Designing a minibinder against a DksA/TraR zinc finger protein

The target is a DksA/TraR C4-type zinc finger domain-containing protein from the Terrabacteria group, possibly just one domain of it. The binding site spans several helices and adjoining loops, mixing charged side chains with hydrophobic patches.

Target sequence: MEATKISELRRALEQRQTEIQAEVDRMGDEIRSIGQDQGDEKGSLGNHFAEDGTNVTEAERLSTIGDDLREVLAQIEGAIGRLDDGTYGACQRCGKPINPERLEAFPYVAYDIDCQTILERENALRAGR

Starting binder, a helical protein of 84 residues: SREKLERLRGEFREELARQEPQLRSMEKDGHERAAAARRYFEETEAEVAKPDMDVDKVVDALMKFLKALGRNPLDAKIFLVRAR

This is the structural model for those sequences.
């Protein structure tokens, strides 16, 4: 892979990583704000607890989204590592080149579509046991 | 806000356009996942096109589309954060 292309890909991955991290950080601030509102109302009656259930559910929802986005950040970090060690663009299961359209849509993808399908089926069989 | 909704609509359309070349490649190759991916692509387009677009429904359809493409569907959740 050409050095100019490697630099462009690294920049794009790092930019996406920065974008997602900023959103995760913003959600962390919002979750803390919800927690401060709940703490200020400690000692409230059960009726107040029912009203506060919406805030707890929202904090849980945001926390789940944040965890999901951190998983994406880890995949981006893995792709940057593959640029560094010269294995980017090769399927990590079979070693064959990943389809260029797939890499363009998915710069941090680790598997070609066929190997991804196999891995998904293997995981489903283990979960179905 | 209406302005935020229209911005998100544009972002969803850009995301679909970015993913469509992989979908077309899979269709040309006769890949087993292509039919499901095309259906979810069209479902996502339909939700995006609604004047009263429901961001949660768009993200749900987009997650199914990305999953059918063999992509991590969790990437679509960035749009839920942006909708706030």
């Amino acid at each position: 892979m050409e050095a100019t292309k490697i630099s462009e890909l690294r920049r794009a991955l790092e930019q996406r990583q920065t974008e997602i991290q900023a959103e995760v950080d913003r959600m962390g601030d919002e979750i803390r704000s919800i927690g401060q509102d709940q703490g200020d109302e400690k000692g409230s009656l059960g009726n107040h607890f029912a009203e506060d259930g919406t805030n707890v559910t929202e904090a849980e929802r945001l926390s789940t989204i944040g965890d999901d986005l951190r998983e994406v950040l880890a995949q981006i970090e893995g792709a940057i590592g593959r640029l560094d060690d010269g294995t980017y663009g090769a399927c990590q299961r079979c070693g064959k080149p990943i389809n260029p359209e797939r890499l363009e849509a998915f710069p941090y993808v680790a598997y070609d579509i066929d190997c991804q399908t196999i891995l998904e089926r293997e995981n489903a069989l283990r979960a179905g046991r | 806000s209406r302005e935020k909704l229209e911005r998100l609509r544009g972002e969803f359309r850009e995301e679909l356009a970015r993913q469509e070349p992989q979908l077309r490649s899979m269709e040309k190759d006769g890949h087993e996942r292509a039919a499901a991916a095309r259906r979810y692509f069209e479902e996502t387009e339909a939700e995006v096109a609604k004047p009263d677009m429901d961001v949660d429904k768009v993200v749900d359809a987009l997650m199914k589309f990305l999953k059918a493409l063999g992509r991590n569907p969790l990437d679509a959740k960035i749009f839920l954060v942006r909708a706030r």

Every structure and effect described here comes from a computer prediction of the interface, not from measurement. Each mutant edits the template, meaning the best binder so far, and is compared with it.

1. Problem: Binder K77, in helix 4, lies against target I65 and D68 and forms a salt bridge with D68. What does K77W do? Solution: It is expected to hurt, so the starting design remains the template. Tryptophan keeps only the I65 contact, and binder R71 loses its hydrogen bond to target Y108. Lysine probably fits because it offers both a hydrocarbon stem and a positive tip.

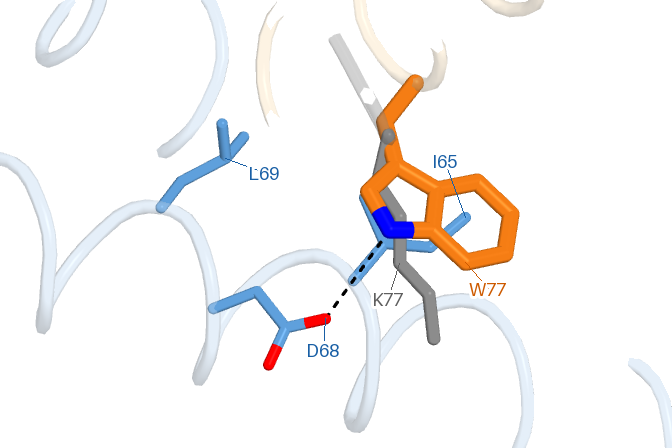
K77W beside target I65, D68 and L69, with the old side chain gray, the new one orange and target residues blue. In every panel, a dashed line is a polar contact in that particular model; the text goes by what most predictions agree on, which may be fewer bonds.

2. Problem: In the loop before helix 4, binder R71 hydrogen-bonds to target Y108 and the A105 backbone and rests on F106, while binder N72 hydrogen-bonds to target Q75. How does R71G/N72D fare? Solution: The calculation favors it, and it becomes the template. G71 makes little contact, but D72 keeps the Q75 bond and settles against target Y108, adding a backbone hydrogen bond. Binder R18 now bonds to the backbone of target E104 and A105. Removing bulk may let the binder sit closer, though neither edit can be credited alone.

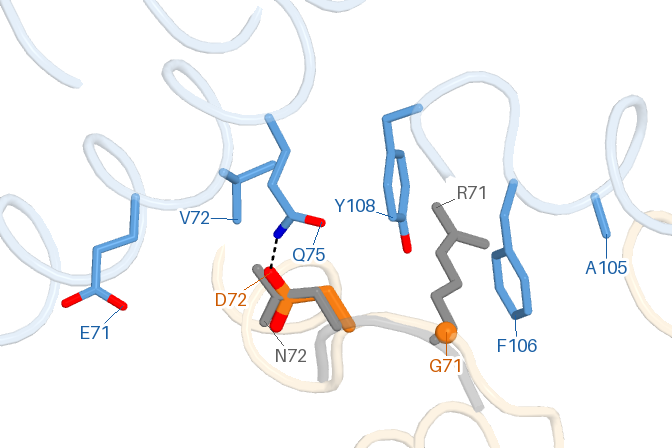
R71G/N72D with target Q75, A105, F106 and Y108.

3. Problem: Binder G71 only grazes target R102, F106 and Y108. What follows from G71Y? Solution: The model makes this mutant much less likely to bind. Tyrosine packs against target R102, F106 and V109, but binder R18 loses both bonds to the target backbone and binder Q19 no longer rests on target A105. The ring may be wedging helix 1 away.

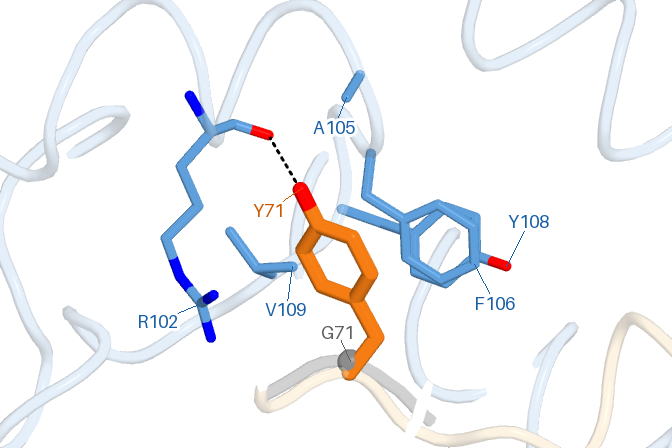
G71Y near target R102, F106 and V109.

4. Problem: Binder Q22, in helix 1, touches target E101, R102 and A105 and hydrogen-bonds to R102. Binder L74, in helix 4, lies on target D68 and E71. What is the effect of Q22K/L74W? Solution: It is strongly disfavored by the calculation. K22 finds no stable partner, W74 touches only D68, and binder R18 and Q19 lose their bonds to the target backbone. Lysine may be repelled by R102, or tryptophan may be too large for its acidic surroundings.

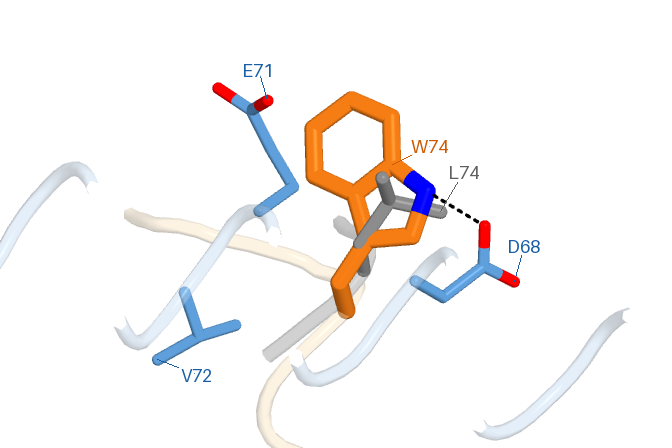
L74W beside target D68, E71 and V72.

5. Problem: Binder K67, in helix 3, pairs with target E120. Binder D75, in helix 4, holds target R16 by a salt bridge and a backbone hydrogen bond. How does K67Y/D75L compare? Solution: By the model, it is less likely to bind. Y67 has no lasting contact and L75 scarcely reaches R16. Losing two charge pairs is a plausible cause, despite a new one between binder R82 and target E23.

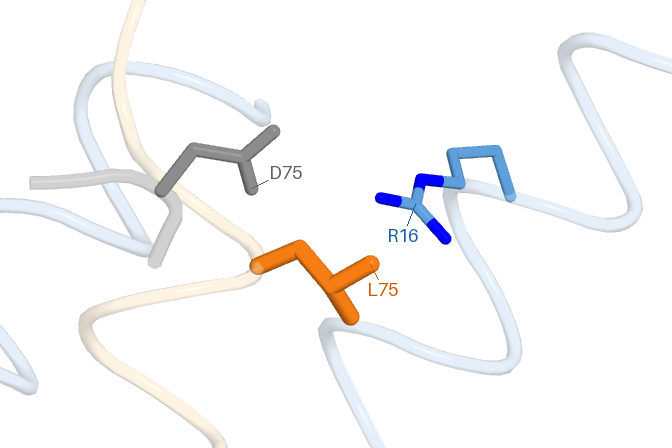
D75L near target R16, with the old binder laid onto the new pose.

6. Problem: Binder R33, in helix 2, lies on target I113, hydrogen-bonds to T117 and pairs with E120. Binder R82, in helix 4, pairs with target E19 but sits near the like-charged R16. What happens with R33A/R82N? Solution: This is expected to hurt a great deal. A33 loses all three partners, and N82 merely brushes target E23. Any relief from repulsion seems too small to repay the lost interactions.

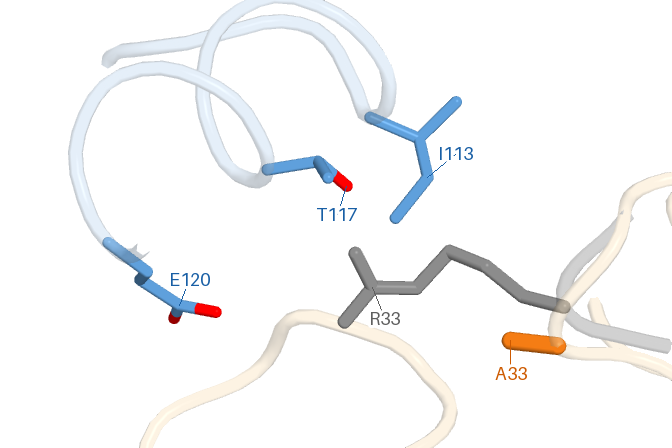
R33A with target I113, T117 and E120.

7. Problem: Binder G70, in the loop after helix 3, hydrogen-bonds through its backbone to target R102. What does G70K do? Solution: The calculation disfavors it heavily. The model cannot place the binder with confidence, so there are no new contacts to interpret. The turn may need a backbone shape that glycine adopts most easily.

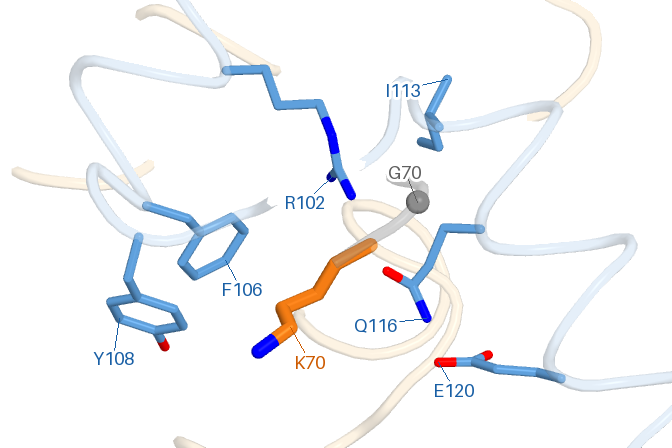
G70K with target R102, F106 and Y108.

8. Problem: G70V puts a short, branched, uncharged side chain at that same contact with target R102. How does it fare? Solution: This mutant is far less likely to bind, by the model, and its placement is again uncertain. Since such different side chains both fare badly, space or backbone geometry is a likelier cause than charge.

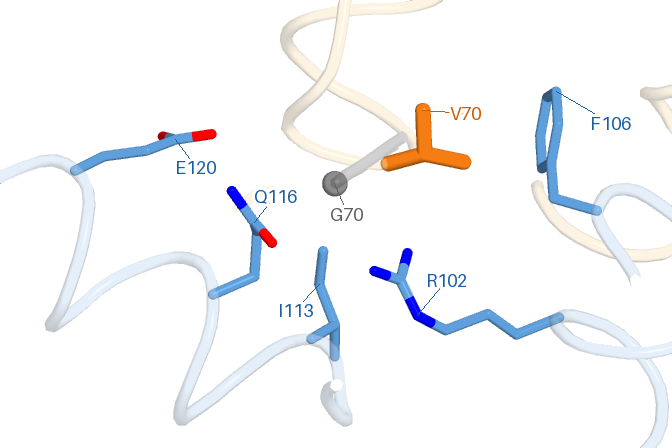
G70V with target R102, F106 and I113.

9. Problem: Binder R18, in helix 1, bonds to the backbone of target E104 and A105, while binder R33 engages target I113, T117 and E120. What comes of R18Q/R33K? Solution: The pair is expected to hurt. Q18 hardly meets E104, K33 keeps only the E120 salt bridge, and binder K67 loses its own bridge to E120. Arginine's reach and its several hydrogen-bond donors may matter at either position or both.

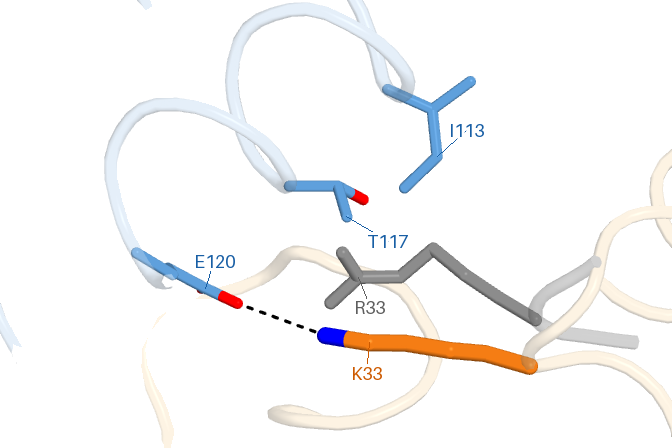
R33K with target I113, T117 and E120.

10. Problem: Binder S25, in helix 1, lightly touches target N99 and E101, and binder G71 skims target R102, F106 and Y108. What does S25Y/G71M change? Solution: It is strongly disfavored by the calculation. Y25 rests on N99 and M71 on target F106 and V109, but binder R18 loses its bonds to the target backbone. The echo of G71Y suggests crowding at position 71, although S25Y may contribute.

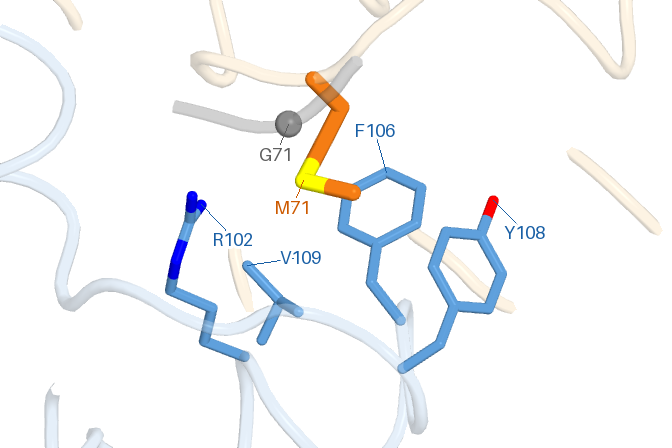
G71M near target R102, F106 and V109.

11. Problem: Binder Q19, in helix 1, packs against target A105 and F106 and bonds to the A105 backbone. Binder D75 pairs with target R16. How does Q19W/D75S compare? Solution: The model rates it much less likely to bind. W19 keeps the packing without the bond, and S75 hydrogen-bonds to R16 without a charge to offer. Binder R18 and Q22 also lose their hydrogen bonds to the target. Either edit could be responsible.

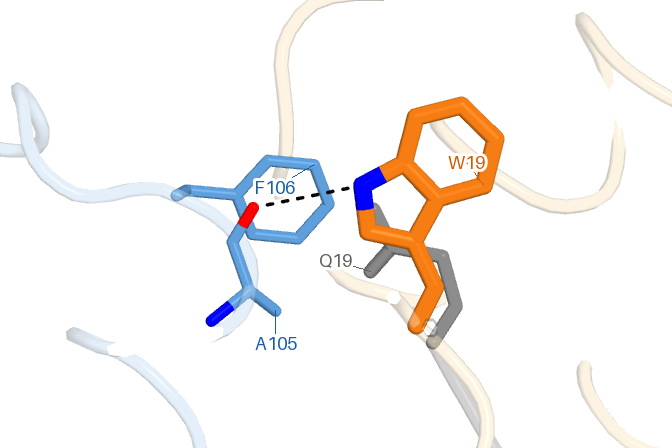
Q19W against target A105 and F106.

12. Problem: Binder Q22 sits among target E101, R102 and A105, hydrogen-bonding to R102. What does Q22L do? Solution: It is expected to hurt badly. Leucine keeps the packing and adds target F106, but cannot bond to R102. Binder L69 also loses its backbone bond to R102, and binder R18 its bond to target E104. Glutamine's amide apparently supports a polar network that extra hydrophobic contact cannot replace.

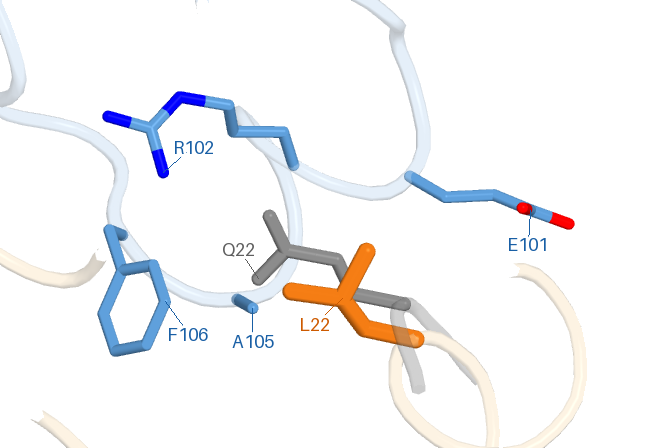
Q22L among target E101, R102, A105 and F106.

13. Problem: In helix 3, binder K67 pairs with target E120, while binder L69 touches target F106 and bonds through its backbone to R102. What is the effect of K67R/L69I? Solution: The calculation disfavors it by a wide margin. R67 barely reaches E120, and I69 keeps F106 but loses the R102 bond. The bond from binder Q22 to R102 goes too, as does the bridge from binder E32 to target R121. These conservative swaps may shift the end of the helix.

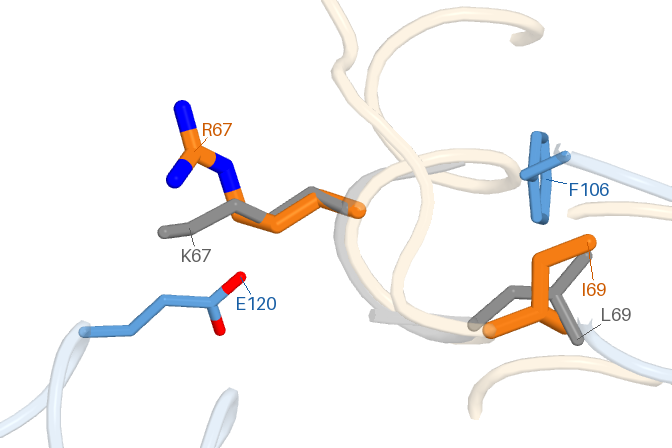
K67R/L69I with target F106 and E120.

14. Problem: Binder R33 contacts target I113, T117 and E120. How does R33F fare? Solution: Binding becomes far less likely, by the model. Phenylalanine touches only T117, binder K67 loses its bridge to E120, and binder R18 loses its bonds to the target backbone. This single edit shows that position 33 matters, probably because arginine combines packing, hydrogen bonding and charge.

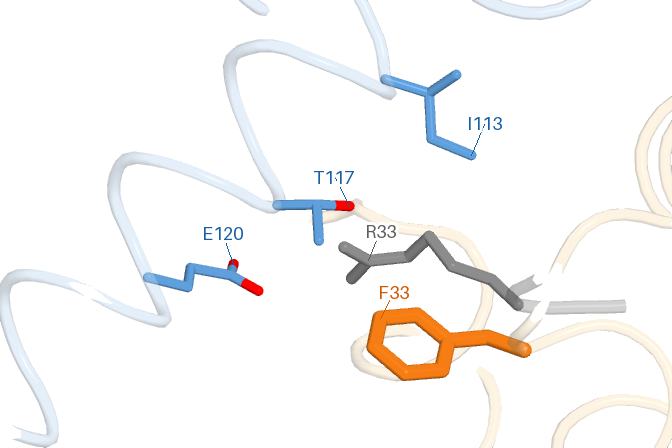
R33F with target I113, T117 and E120.

15. Problem: Binder Q22 hydrogen-bonds to target R102, and binder R33 to target T117 while pairing with E120. What follows from Q22R/R33M? Solution: The mutant is expected to hurt severely, and the model finds no reliable binding arrangement. Contacts therefore cannot explain the result. Chemically, R22 would bring positive charge near R102, and M33 cannot form a salt bridge.

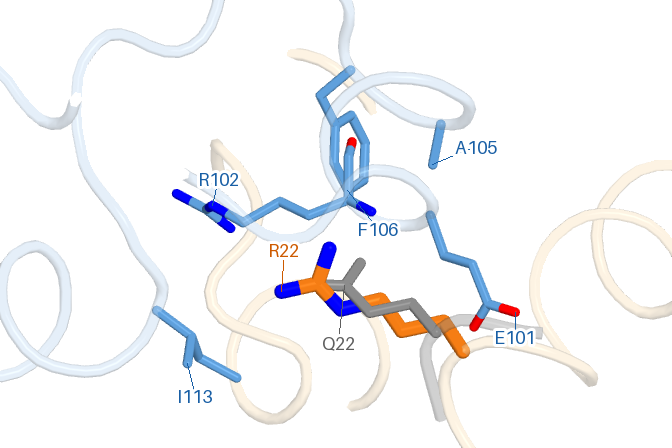
Q22R with target E101, R102, A105 and F106.

16. Problem: Binder V81, near the end of helix 4, rests on target E23 and M27. What does V81L do? Solution: It is disfavored by the calculation. Leucine trades both contacts for target I65, and salt bridges disappear between binder D56 and target R61 and between binder K67 and target E120. Its different branching may nudge the binder out of position.

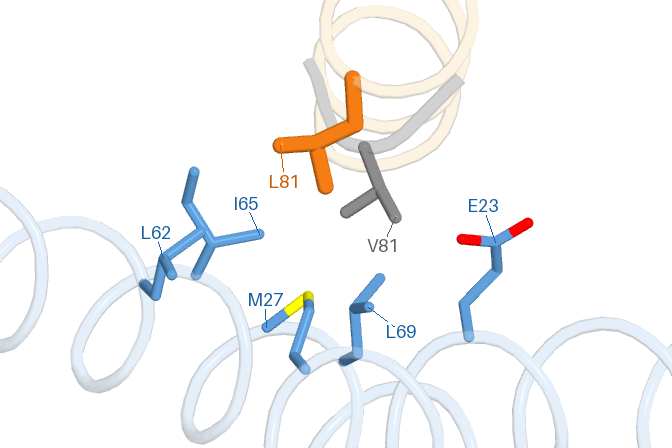
V81L among target E23, M27 and I65.

17. Problem: Binder L74 lies against the acidic target residues D68 and E71. How does L74A compare? Solution: It is expected to help, and it becomes the template. Alanine touches only D68, while neighboring binder D75 gains packing and a hydrogen bond with target Y108. Binder D72 loses its packing on target Q75. A small side chain may let helix 4 settle better on this polar surface, though the Y108 bond also appears in disfavored mutants and cannot be the whole explanation.

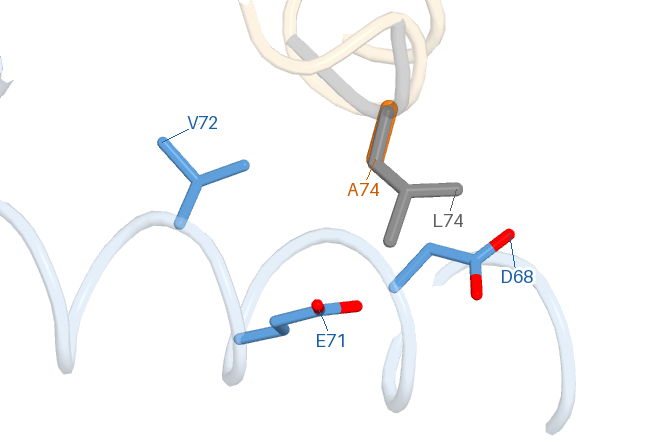
L74A beside target D68, E71 and V72.

18. Problem: Binder H31, in the loop before helix 2, rests on target I113 and hydrogen-bonds to D114. Binder K77 lies on target I65 and pairs with D68. What happens with H31Q/K77I? Solution: The model makes it less likely to bind. Q31 keeps the D114 bond but leaves I113. I77 packs on target I65, D68 and L69 without a salt bridge. As with K77W, the missing charge is a suspect, but H31Q may share the cost.

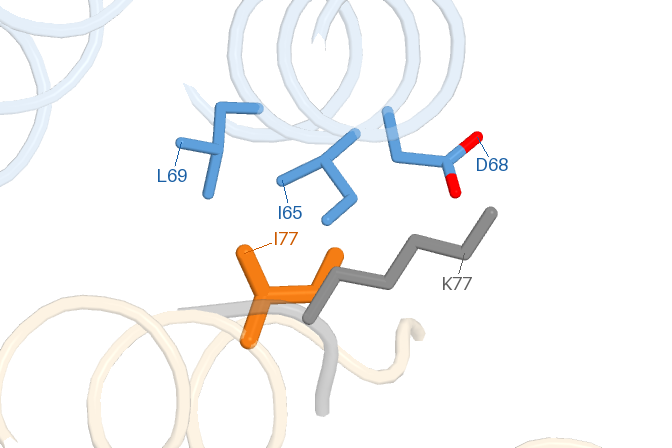
K77I with target I65, D68 and L69.

19. Problem: Binder V81 still sits on target E23 and M27. What is the effect of V81I? Solution: The calculation is essentially indifferent, so the template stays. Isoleucine retains both contacts and adds target I65. Unlike leucine, it branches at the same carbon as valine, which probably preserves the fit.

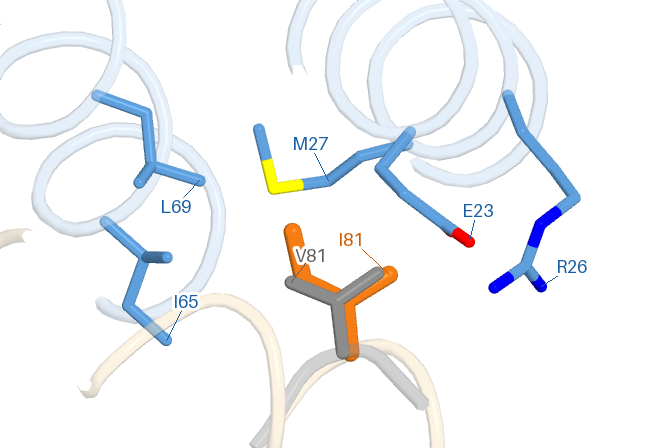
V81I among target E23, M27 and I65.

The best design overall carries R71G/N72D/L74A. It is strongly favored over the start by the calculation, and its interface is predicted with confidence.

Final binder sequence: SREKLERLRGEFREELARQEPQLRSMEKDGHERAAAARRYFEETEAEVAKPDMDVDKVVDALMKFLKALGGDPADAKIFLVRAR

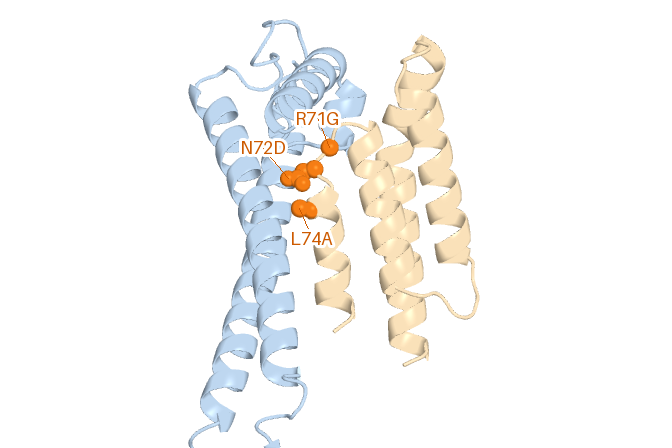
The final complex, with the target pale blue, the binder pale orange and side chains that differ from the start as orange spheres.

What does this target want from a binder? Around target R102 to A105, the predictions favor a polar network from binder R18, Q19 and Q22 and the backbone of binder L69 and G70. They favor glycine at binder positions 70 and 71, the latter accompanied by D72 against target Q75 and Y108. Along helix 4, they prefer alanine at 74, lysine at 77 for target I65 and D68, and valine or isoleucine at 81 for target E23 and M27.

Binder R33 is the preferred partner for target I113, T117 and E120. The predictions also support keeping binder D75 opposite target R16, binder K67 opposite target E120 and binder H31 on target I113 and D114, though these are changed only in paired edits. They argue against bulk in the loop at 70 and 71, leucine at 81, and trading a hydrogen bond or salt bridge for hydrophobic packing.